Student: The target is a single-stranded DNA binding protein with an Ssb-like OB fold, from Mucoraceae.

Target sequence: MLTISHLNPDQFRIDLQVQVVELIVSLETKHEQSGATIHIYEYLVGDETGCIVLNTKSELQIDSVYDIKHAYTETVEGYLRLYATDIELSSAKQLNAINTQNNRSAILLARKLY

Starting binder sequence: SKQRFIELFQEALKTVYLIEIFSSGLRELFERSIRLHEQAVEVIPPEFSGYARYIKRLIEELKRAPESDVERRKRLVQKAVVAAFQVYAGIKAQ

Predicted complex (target, then binder):
């Protein structure tokens, strides 16, 4: 099981445990062509080593701890995200202090613009 | 305030997702995204002023780009929202 600090672009088959910090995006809409409902959720998630943006179709509970399996990372326009569909509520009730200083989704651009 | 920026950023990010998903109705989506980014820039905390100037330049360039150059307009709005995400991440690091 990895920690968030180990996450880099284009990793696959990632297993990790995270706590949900904040909902960033909740979007439900209909696909133009098929009429199927599209669900996009993005959460800031974290552990003791860092935080990252999680993109998922699953609605999660803020402050809850989840076990994630078979996730992958992808970068779009310098914006690293964790993608997961196999997400289960963990028996752990909370993680230790969440590290929001090490944001894996933000690392590359923050240095250039500050 | 920081909370107001976060709310505007979240709404702007939604418009960027919709622009990526849809092939029609893009004029309205770009207009909404521009307004949200402009509002967000106005409330960026002073410690992130470099991001504010950058986002403002991208949005001005987006407004001048021909509507027919959809790929350029998509790239510009994506860069703007990624820069806004940097402000969000900076706020959370405090």
């Amino acid at each position: 099981m990895l920690t968030i600090s180990h996450l880099n672009p284009d990793q696959f088959r990632i297993d990790l445990q995270v706590q949900v910090v904040e909902l960033i995006v909740s979007l439900e809409t209909k696909h133009e062509q098929s009429g199927a409902t599209i669900h996009i959720y993005e959460y800031l998630v974290g552990d003791e080593t860092g935080c990252i943006v999680l993109n998922t179709k699953s609605e999660l509970q803020i402050d809850s701890v989840y076990d994630i399996k078979h996730a992958y990372t992808e970068t779009v326009e310098g914006y690293l995200r964790l993608y997961a569909t196999d997400i289960e509520l963990s028996s752990a009730k909370q993680l230790n202090a969440i590290n929001t200083q090490n944001n894996r989704s933000a690392i590359l651009l923050a240095r250039k613009l500050y | 305030s920081k909370q107001r920026f976060i709310e505007l950023f979240q709404e702007a990010l939604k418009t960027v997702y919709l622009i990526e998903i849809f092939s029609s109705g893009l004029r309205e989506l770009f207009e909404r995204s521009i307004r949200l980014h402009e509002q967000a820039v106005e409330v960026i905390p002073p410690e992130f002023s470099g991001y504010a100037r950058y986002i403002k330049r991208l949005i001005e360039e987006l407004k001048r780009a021909p509507e027919s150059d959809v790929e350029r307009r998509k790239r510009l709005v994506q860069k703007a929202v990624v820069a806004a995400f940097q402000v969000y991440a900076g706020i959370k690091a405090q």

Tutor: All the structures and outcomes here are computed predictions, untested by experiment.

Student: The binder's Tyr88, in helix 4, hydrogen-bonds to target Glu22 and lies against Glu22 and Ile24. Is binding lower or higher after Y88M?

Tutor: Lower, in the prediction. Methionine finds no lasting contact with the target. It has no hydroxyl to offer the carboxylate and no ring to cover the isoleucine, which probably explains the loss.

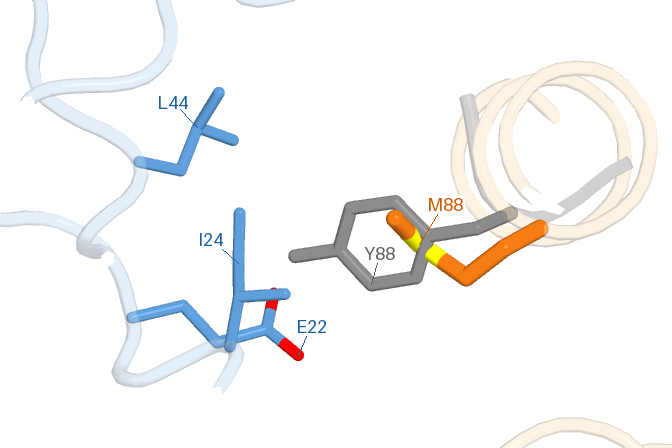
Y88M near target Glu22, Ile24 and Leu44, with the old side chain gray, the new one orange and target residues blue. Each close-up shows one of several predicted models, with close polar atoms joined by dashes; the text follows the consensus of the predictions, so the two can differ.

Student: Ser24, in a binder loop, hydrogen-bonds to target Glu32, while Phe85 in helix 4 touches target Val53, Tyr79, Ser105 and Ala106. Would S24Y with F85T hurt how the binder sticks?

Tutor: Yes, it's predicted to hurt badly. The new tyrosine touches Glu32 without hydrogen bonds, and the threonine reaches only Tyr79. Either the lost bonds or the lost packing could be responsible.

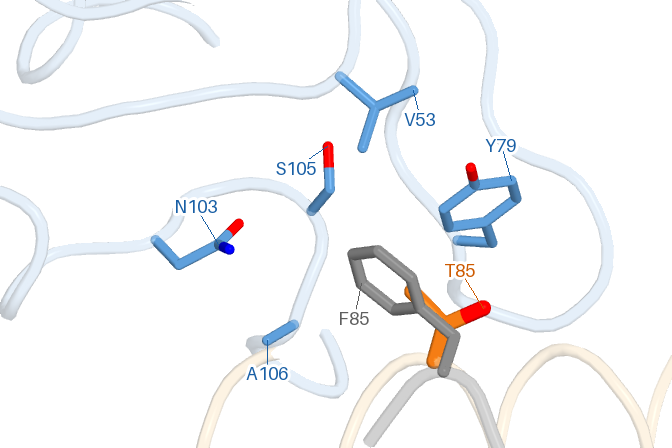
F85T with target Val53, Tyr79, Ser105 and Ala106.

Student: Binder Val82, in helix 4, only grazes target Glu77 and Tyr79. Is V82F enhancing, neutral or detrimental for affinity?

Tutor: Enhancing, as modelled, so this mutant becomes the best design so far. Phenylalanine settles against target Val76, Glu77 and Tyr79. It likely fills space that valine leaves open, outweighing some contacts lost elsewhere.

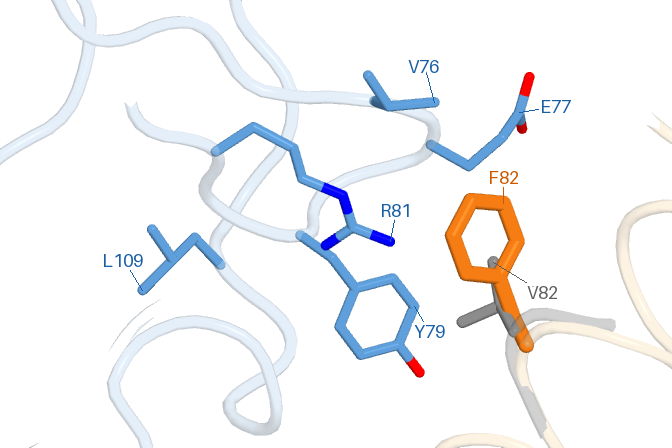
V82F with target Val76, Glu77, Tyr79 and Arg81.

Student: In helix 1, binder Gln10 hydrogen-bonds to the backbone of target Leu23 and touches Ile24. Will Q10N let the binder engage more strongly?

Tutor: No, far less strongly by prediction, and the binder can no longer be placed reliably, so its contacts are unknown. Asparagine has the same amide on a shorter stalk, perhaps too short to reach the target's strand.

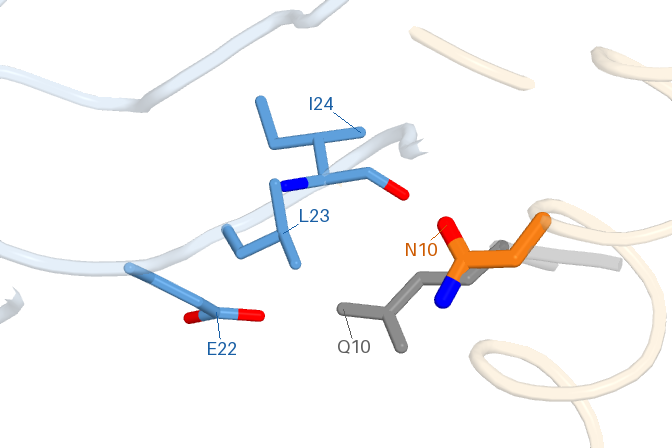
Q10N with target Glu22, Leu23 and Ile24.

Student: Along that helix, Leu18 rests on target Leu27 and Thr29, and Ile21 on target Ile38. Is binding lower or higher after L18F with I21R?

Tutor: Predicted binding is much lower. Phenylalanine keeps leucine's partners, while arginine shifts to target Ile40. The ring may fit poorly, or a charge may be unwelcome among hydrophobic residues; this mutant can't separate the two.

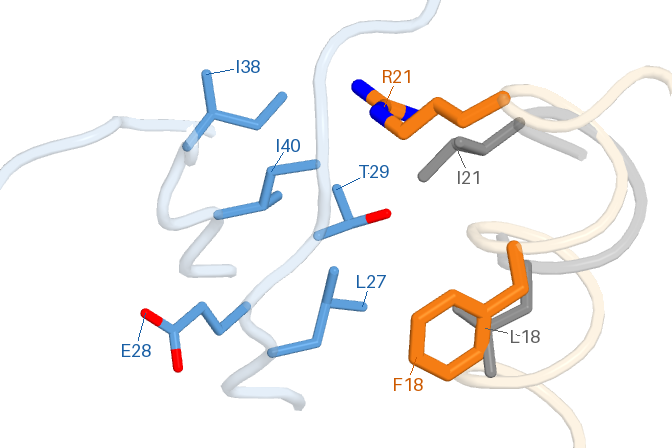
L18F and I21R with target Leu27, Thr29, Ile38 and Ile40.

Student: The binder's loop residue Phe22 touches target Thr29 and Glu32, and its Phe82 covers target Val76, Glu77 and Tyr79. Would F22N with F82V hurt?

Tutor: Yes, it's predicted to hurt. Asparagine loses Thr29 and valine loses Val76. Undoing the helpful V82F plausibly accounts for some of this, though the loop mutation may contribute.

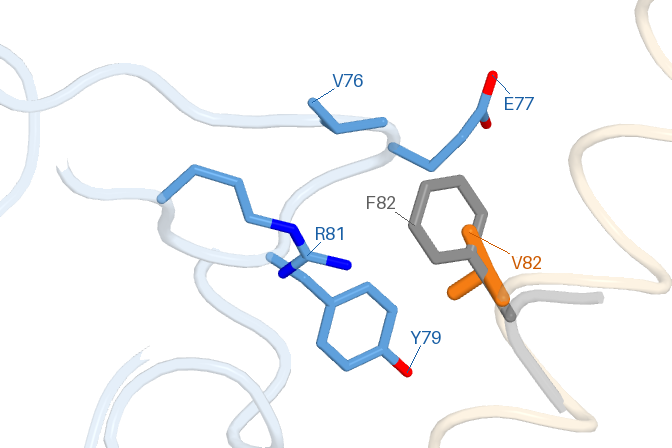
F82V with target Val76, Glu77, Tyr79 and Arg81.

Student: How would you classify Q10I, which replaces the binder glutamine bonded to the backbone of target Leu23?

Tutor: Detrimental to computed affinity. Isoleucine only brushes target Ile24 and Val25. Its side chain cannot hydrogen-bond, so the binder probably loses an anchor on that strand.

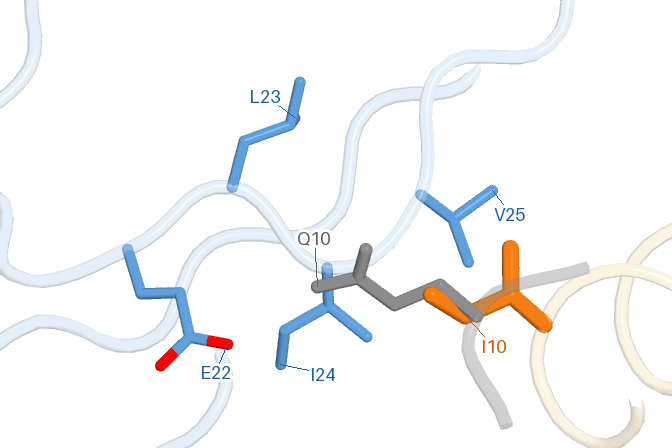
Q10I with target Glu22, Leu23, Ile24 and Val25.

Student: Binder Val16, in helix 1, has no consistent contact with the target. Will V16Y make the binder engage more strongly?

Tutor: Yes, more strongly in the prediction, and it joins V82F in the best design so far. The tyrosine has no consistent contact either, so direct contacts don't explain the gain. The helix may settle differently: binder Lys14 now meets target Val25, binder Tyr17 bonds to target Arg81, and Gln10 moves its bond to the backbone of target Ile24, though helix 4 loses some packing.

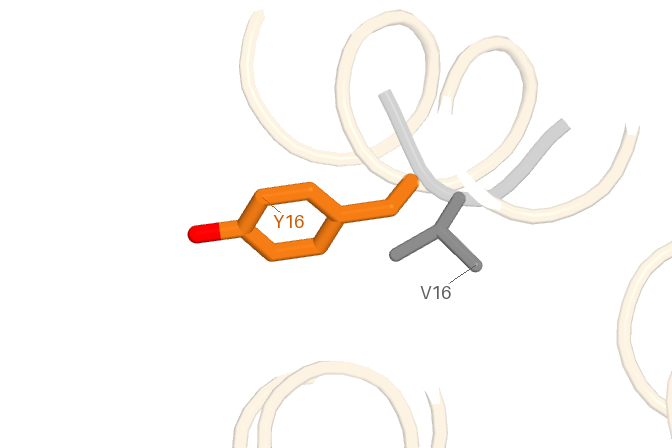
V16Y, with no target residue close enough to be drawn.

Student: Binder Phe82 now lies against target Val76, Glu77 and Arg81. Is binding lower or higher after F82M?

Tutor: Neither; it's predicted to be essentially the same, so Phe82 stays. Methionine reaches target Val76, Glu77 and Tyr79, suggesting that hydrophobic reach matters more here than an aromatic ring.

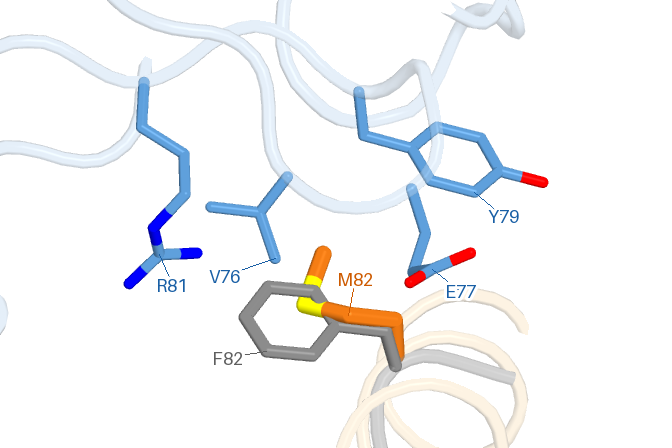
F82M with target Val76, Glu77, Tyr79 and Arg81.

Student: Would L18A hurt, given that the binder's leucine sits on target Leu27 and Thr29?

Tutor: Yes, the expected loss is large. Alanine just skims Leu27 and misses Thr29. A lone methyl group probably leaves this patch of strand poorly covered.

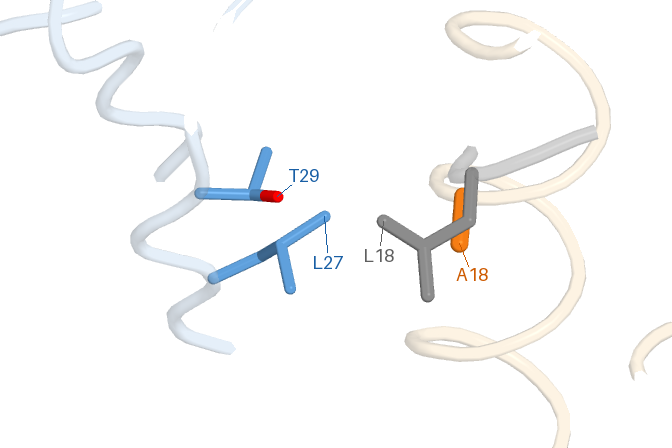
L18A with target Leu27 and Thr29.

Student: Binder Gln86, in helix 4, touches target Tyr79 and Ala106 and hydrogen-bonds to the backbone of Ser105. Is Q86V enhancing, neutral or detrimental?

Tutor: Detrimental, as computed. Valine retains only Tyr79. It seems too short to reach the target's loop, and it has no amide to bond with the backbone there.

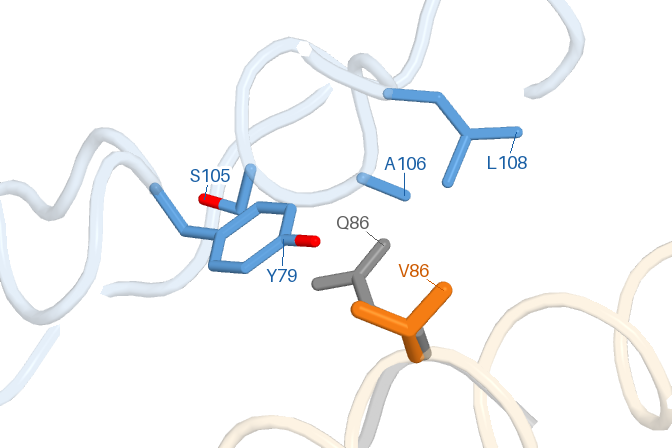
Q86V with target Tyr79, Ser105, Ala106 and Leu108.

Student: The binder's loop residue Ser23 hydrogen-bonds to target Glu32 through both backbone and side chain. Will S23R strengthen the engagement?

Tutor: No, the modelled strength is about the same, and Ser23 stays. Arginine keeps only the backbone bond and forms no salt bridge. The hydroxyl may be dispensable, or new contacts from binder Tyr51 and Tyr54 to target Leu113 may compensate.

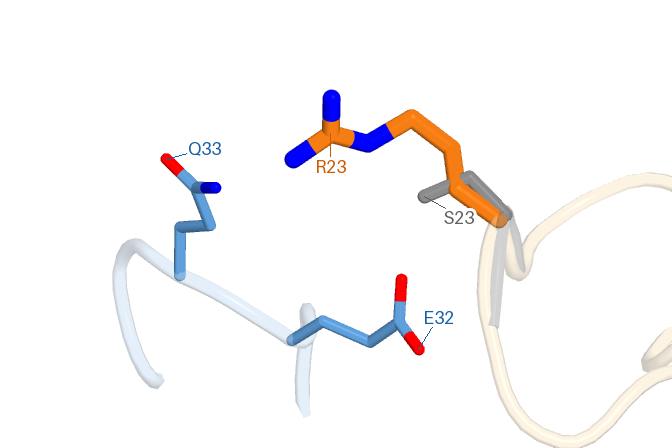
S23R with target Glu32 and Gln33.

Student: With binder Gln10 now bonded to the backbone of target Ile24, is binding lower or higher after Q10W?

Tutor: Much lower, the prediction says. Tryptophan bonds to the same backbone, so the contacts don't account for the drop. Taken with the asparagine and isoleucine mutants, this suggests the site needs glutamine's length and slim shape as well as its polar tip.

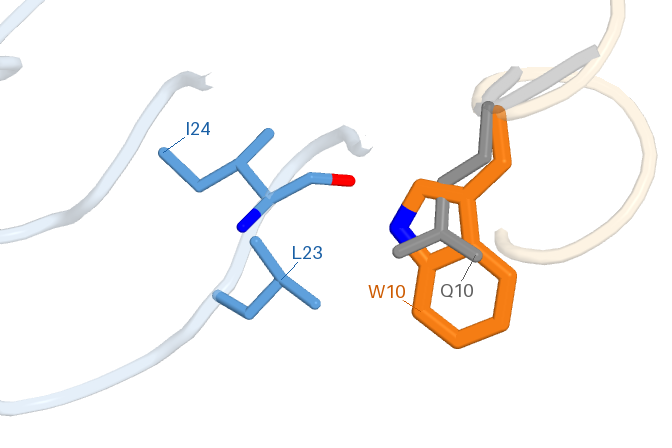
Q10W with target Leu23 and Ile24.

Student: In helix 1, binder Leu13 touches target Val25. Binder Tyr17 lies on target Ile40 and Glu42, hydrogen-bonding to Glu42, Asn55 and Arg81. Would L13A with Y17T hurt?

Tutor: Yes, it's predicted to hurt severely. Alanine hardly reaches target Ile24 and Val25, and threonine touches target Leu27 and Ile40 with none of tyrosine's hydrogen bonds. Losing that polar network is probably costly, but the thinner packing could matter too.

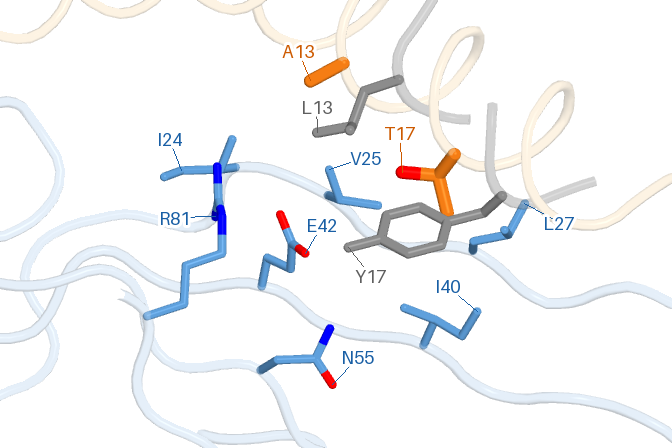
L13A and Y17T with target Val25, Ile40, Glu42, Asn55 and Arg81.

Student: How would you classify L18M, at the binder leucine that covers target Leu27 and Thr29?

Tutor: Detrimental to predicted affinity. Methionine holds on to Leu27 but loses Thr29. It is similarly hydrophobic, so leucine's branched shape is probably what suits this spot.

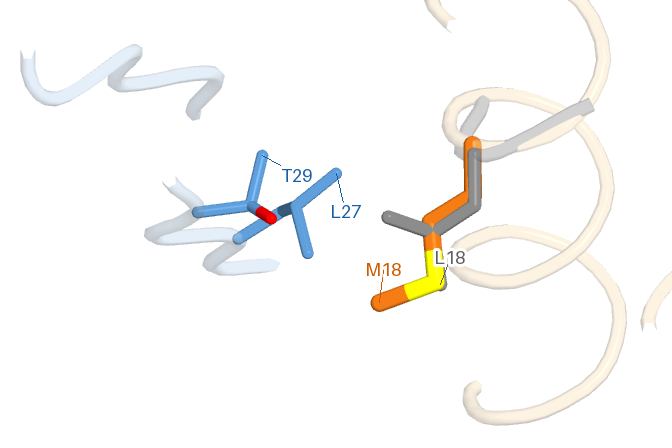
L18M with target Leu27 and Thr29.

Student: In helix 4, binder Phe85 contacts target Val53 and Ser105, and binder Ala89 grazes target Asn103 and Ala106. Will F85Y with A89M let the binder engage more strongly?

Tutor: Yes, more strongly as modelled, and both mutations enter the best design so far. Tyrosine rests on target Ile24 and Val53 and adds a hydrogen bond to target Glu42. Methionine makes only glancing contact with target Ile24, Val53, Asn103, Ser105 and Ala106. Pairing a hydroxyl with a carboxylate is a plausible source of the gain, but neither mutation appears alone, so neither can take the credit.

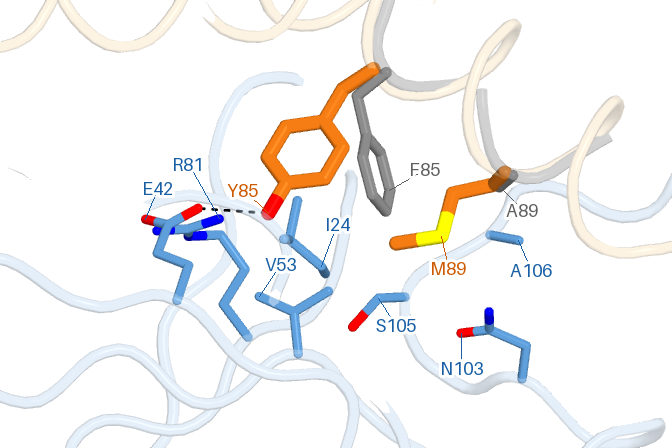
F85Y and A89M with target Ile24, Glu42, Val53, Asn103, Ser105 and Ala106.

Student: Binder Lys79, in helix 4, leans on target Glu77 and forms a salt bridge with it. Is binding lower or higher after K79I?

Tutor: Neither; computed binding is essentially unchanged, so Lys79 stays. Isoleucine still touches Glu77 without the charge pair. That bridge may add little, as is common where water competes for the charges.

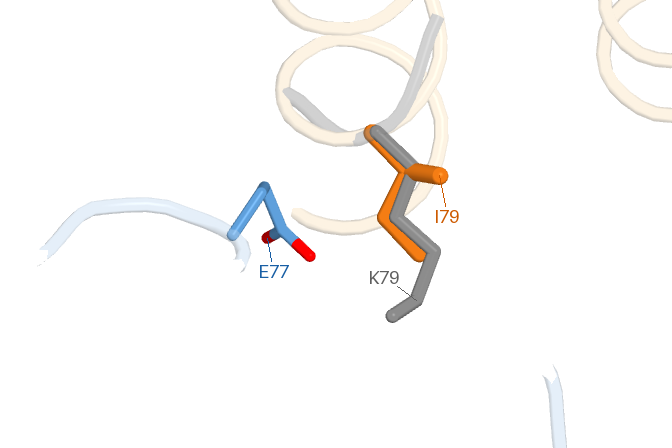
K79I with target Glu77.

Student: In helix 3, binder Gly50 brushes target Leu113 and Tyr114, and binder Tyr51 rests on Leu113. Would G50H with Y51M hurt?

Tutor: No, the prediction shows no real effect, and neither is kept. Histidine finds no stable partner, while methionine moves to target Leu109. Contacts with the target's tail seem adaptable.

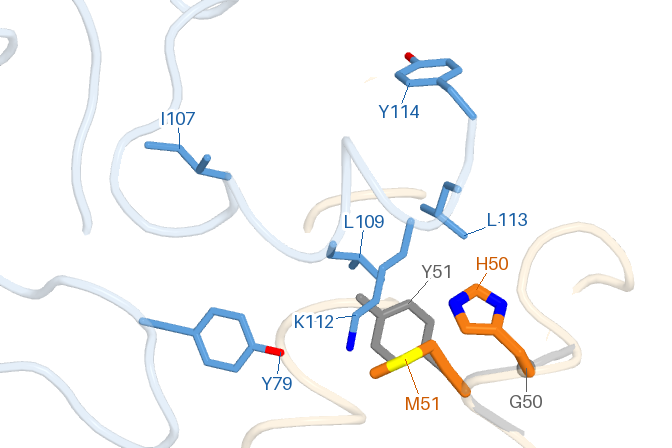
G50H and Y51M with target Leu109, Leu113 and Tyr114.

Student: Which design is best overall?

Tutor: The one carrying V16Y, V82F, F85Y and A89M. It is predicted to bind far better than the start, with a confidently modelled interface.

Its sequence: SKQRFIELFQEALKTYYLIEIFSSGLRELFERSIRLHEQAVEVIPPEFSGYARYIKRLIEELKRAPESDVERRKRLVQKAVFAAYQVYMGIKAQ

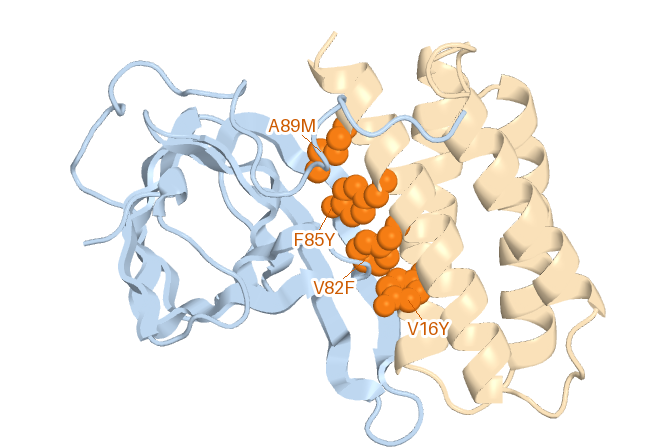
The whole final complex, with the target pale blue, the binder pale orange and the side chains changed by V16Y, V82F, F85Y and A89M as orange spheres.

Student: What does this target want from a binder?

Tutor: In binder helix 1, the predictions favor glutamine at 10 to bond with the target's strand backbone, and leucine at 18 to cover target Leu27 and Thr29. Binder Leu13 and Tyr17, judged only together, supply packing and hydrogen bonds to target Glu42, Asn55 and Arg81. Tyrosine at binder position 16 helps, apparently indirectly.

In helix 4, they favor phenylalanine or methionine at 82 to reach target Val76, and tyrosine at 85, bonded to target Glu42, along with methionine at 89. They also favor keeping binder Gln86 for the target's loop backbone and Tyr88 for target Glu22. Binder positions 23, 50, 51 and 79 tolerate the mutations tried.

The predictions argue against shrinking the hydrophobic side chains that carry the interface, replacing the hydrogen-bonding residues at binder positions 10, 86 and 88 with nonpolar ones, and assuming that similar chemistry in a different shape will do at 10 or 18.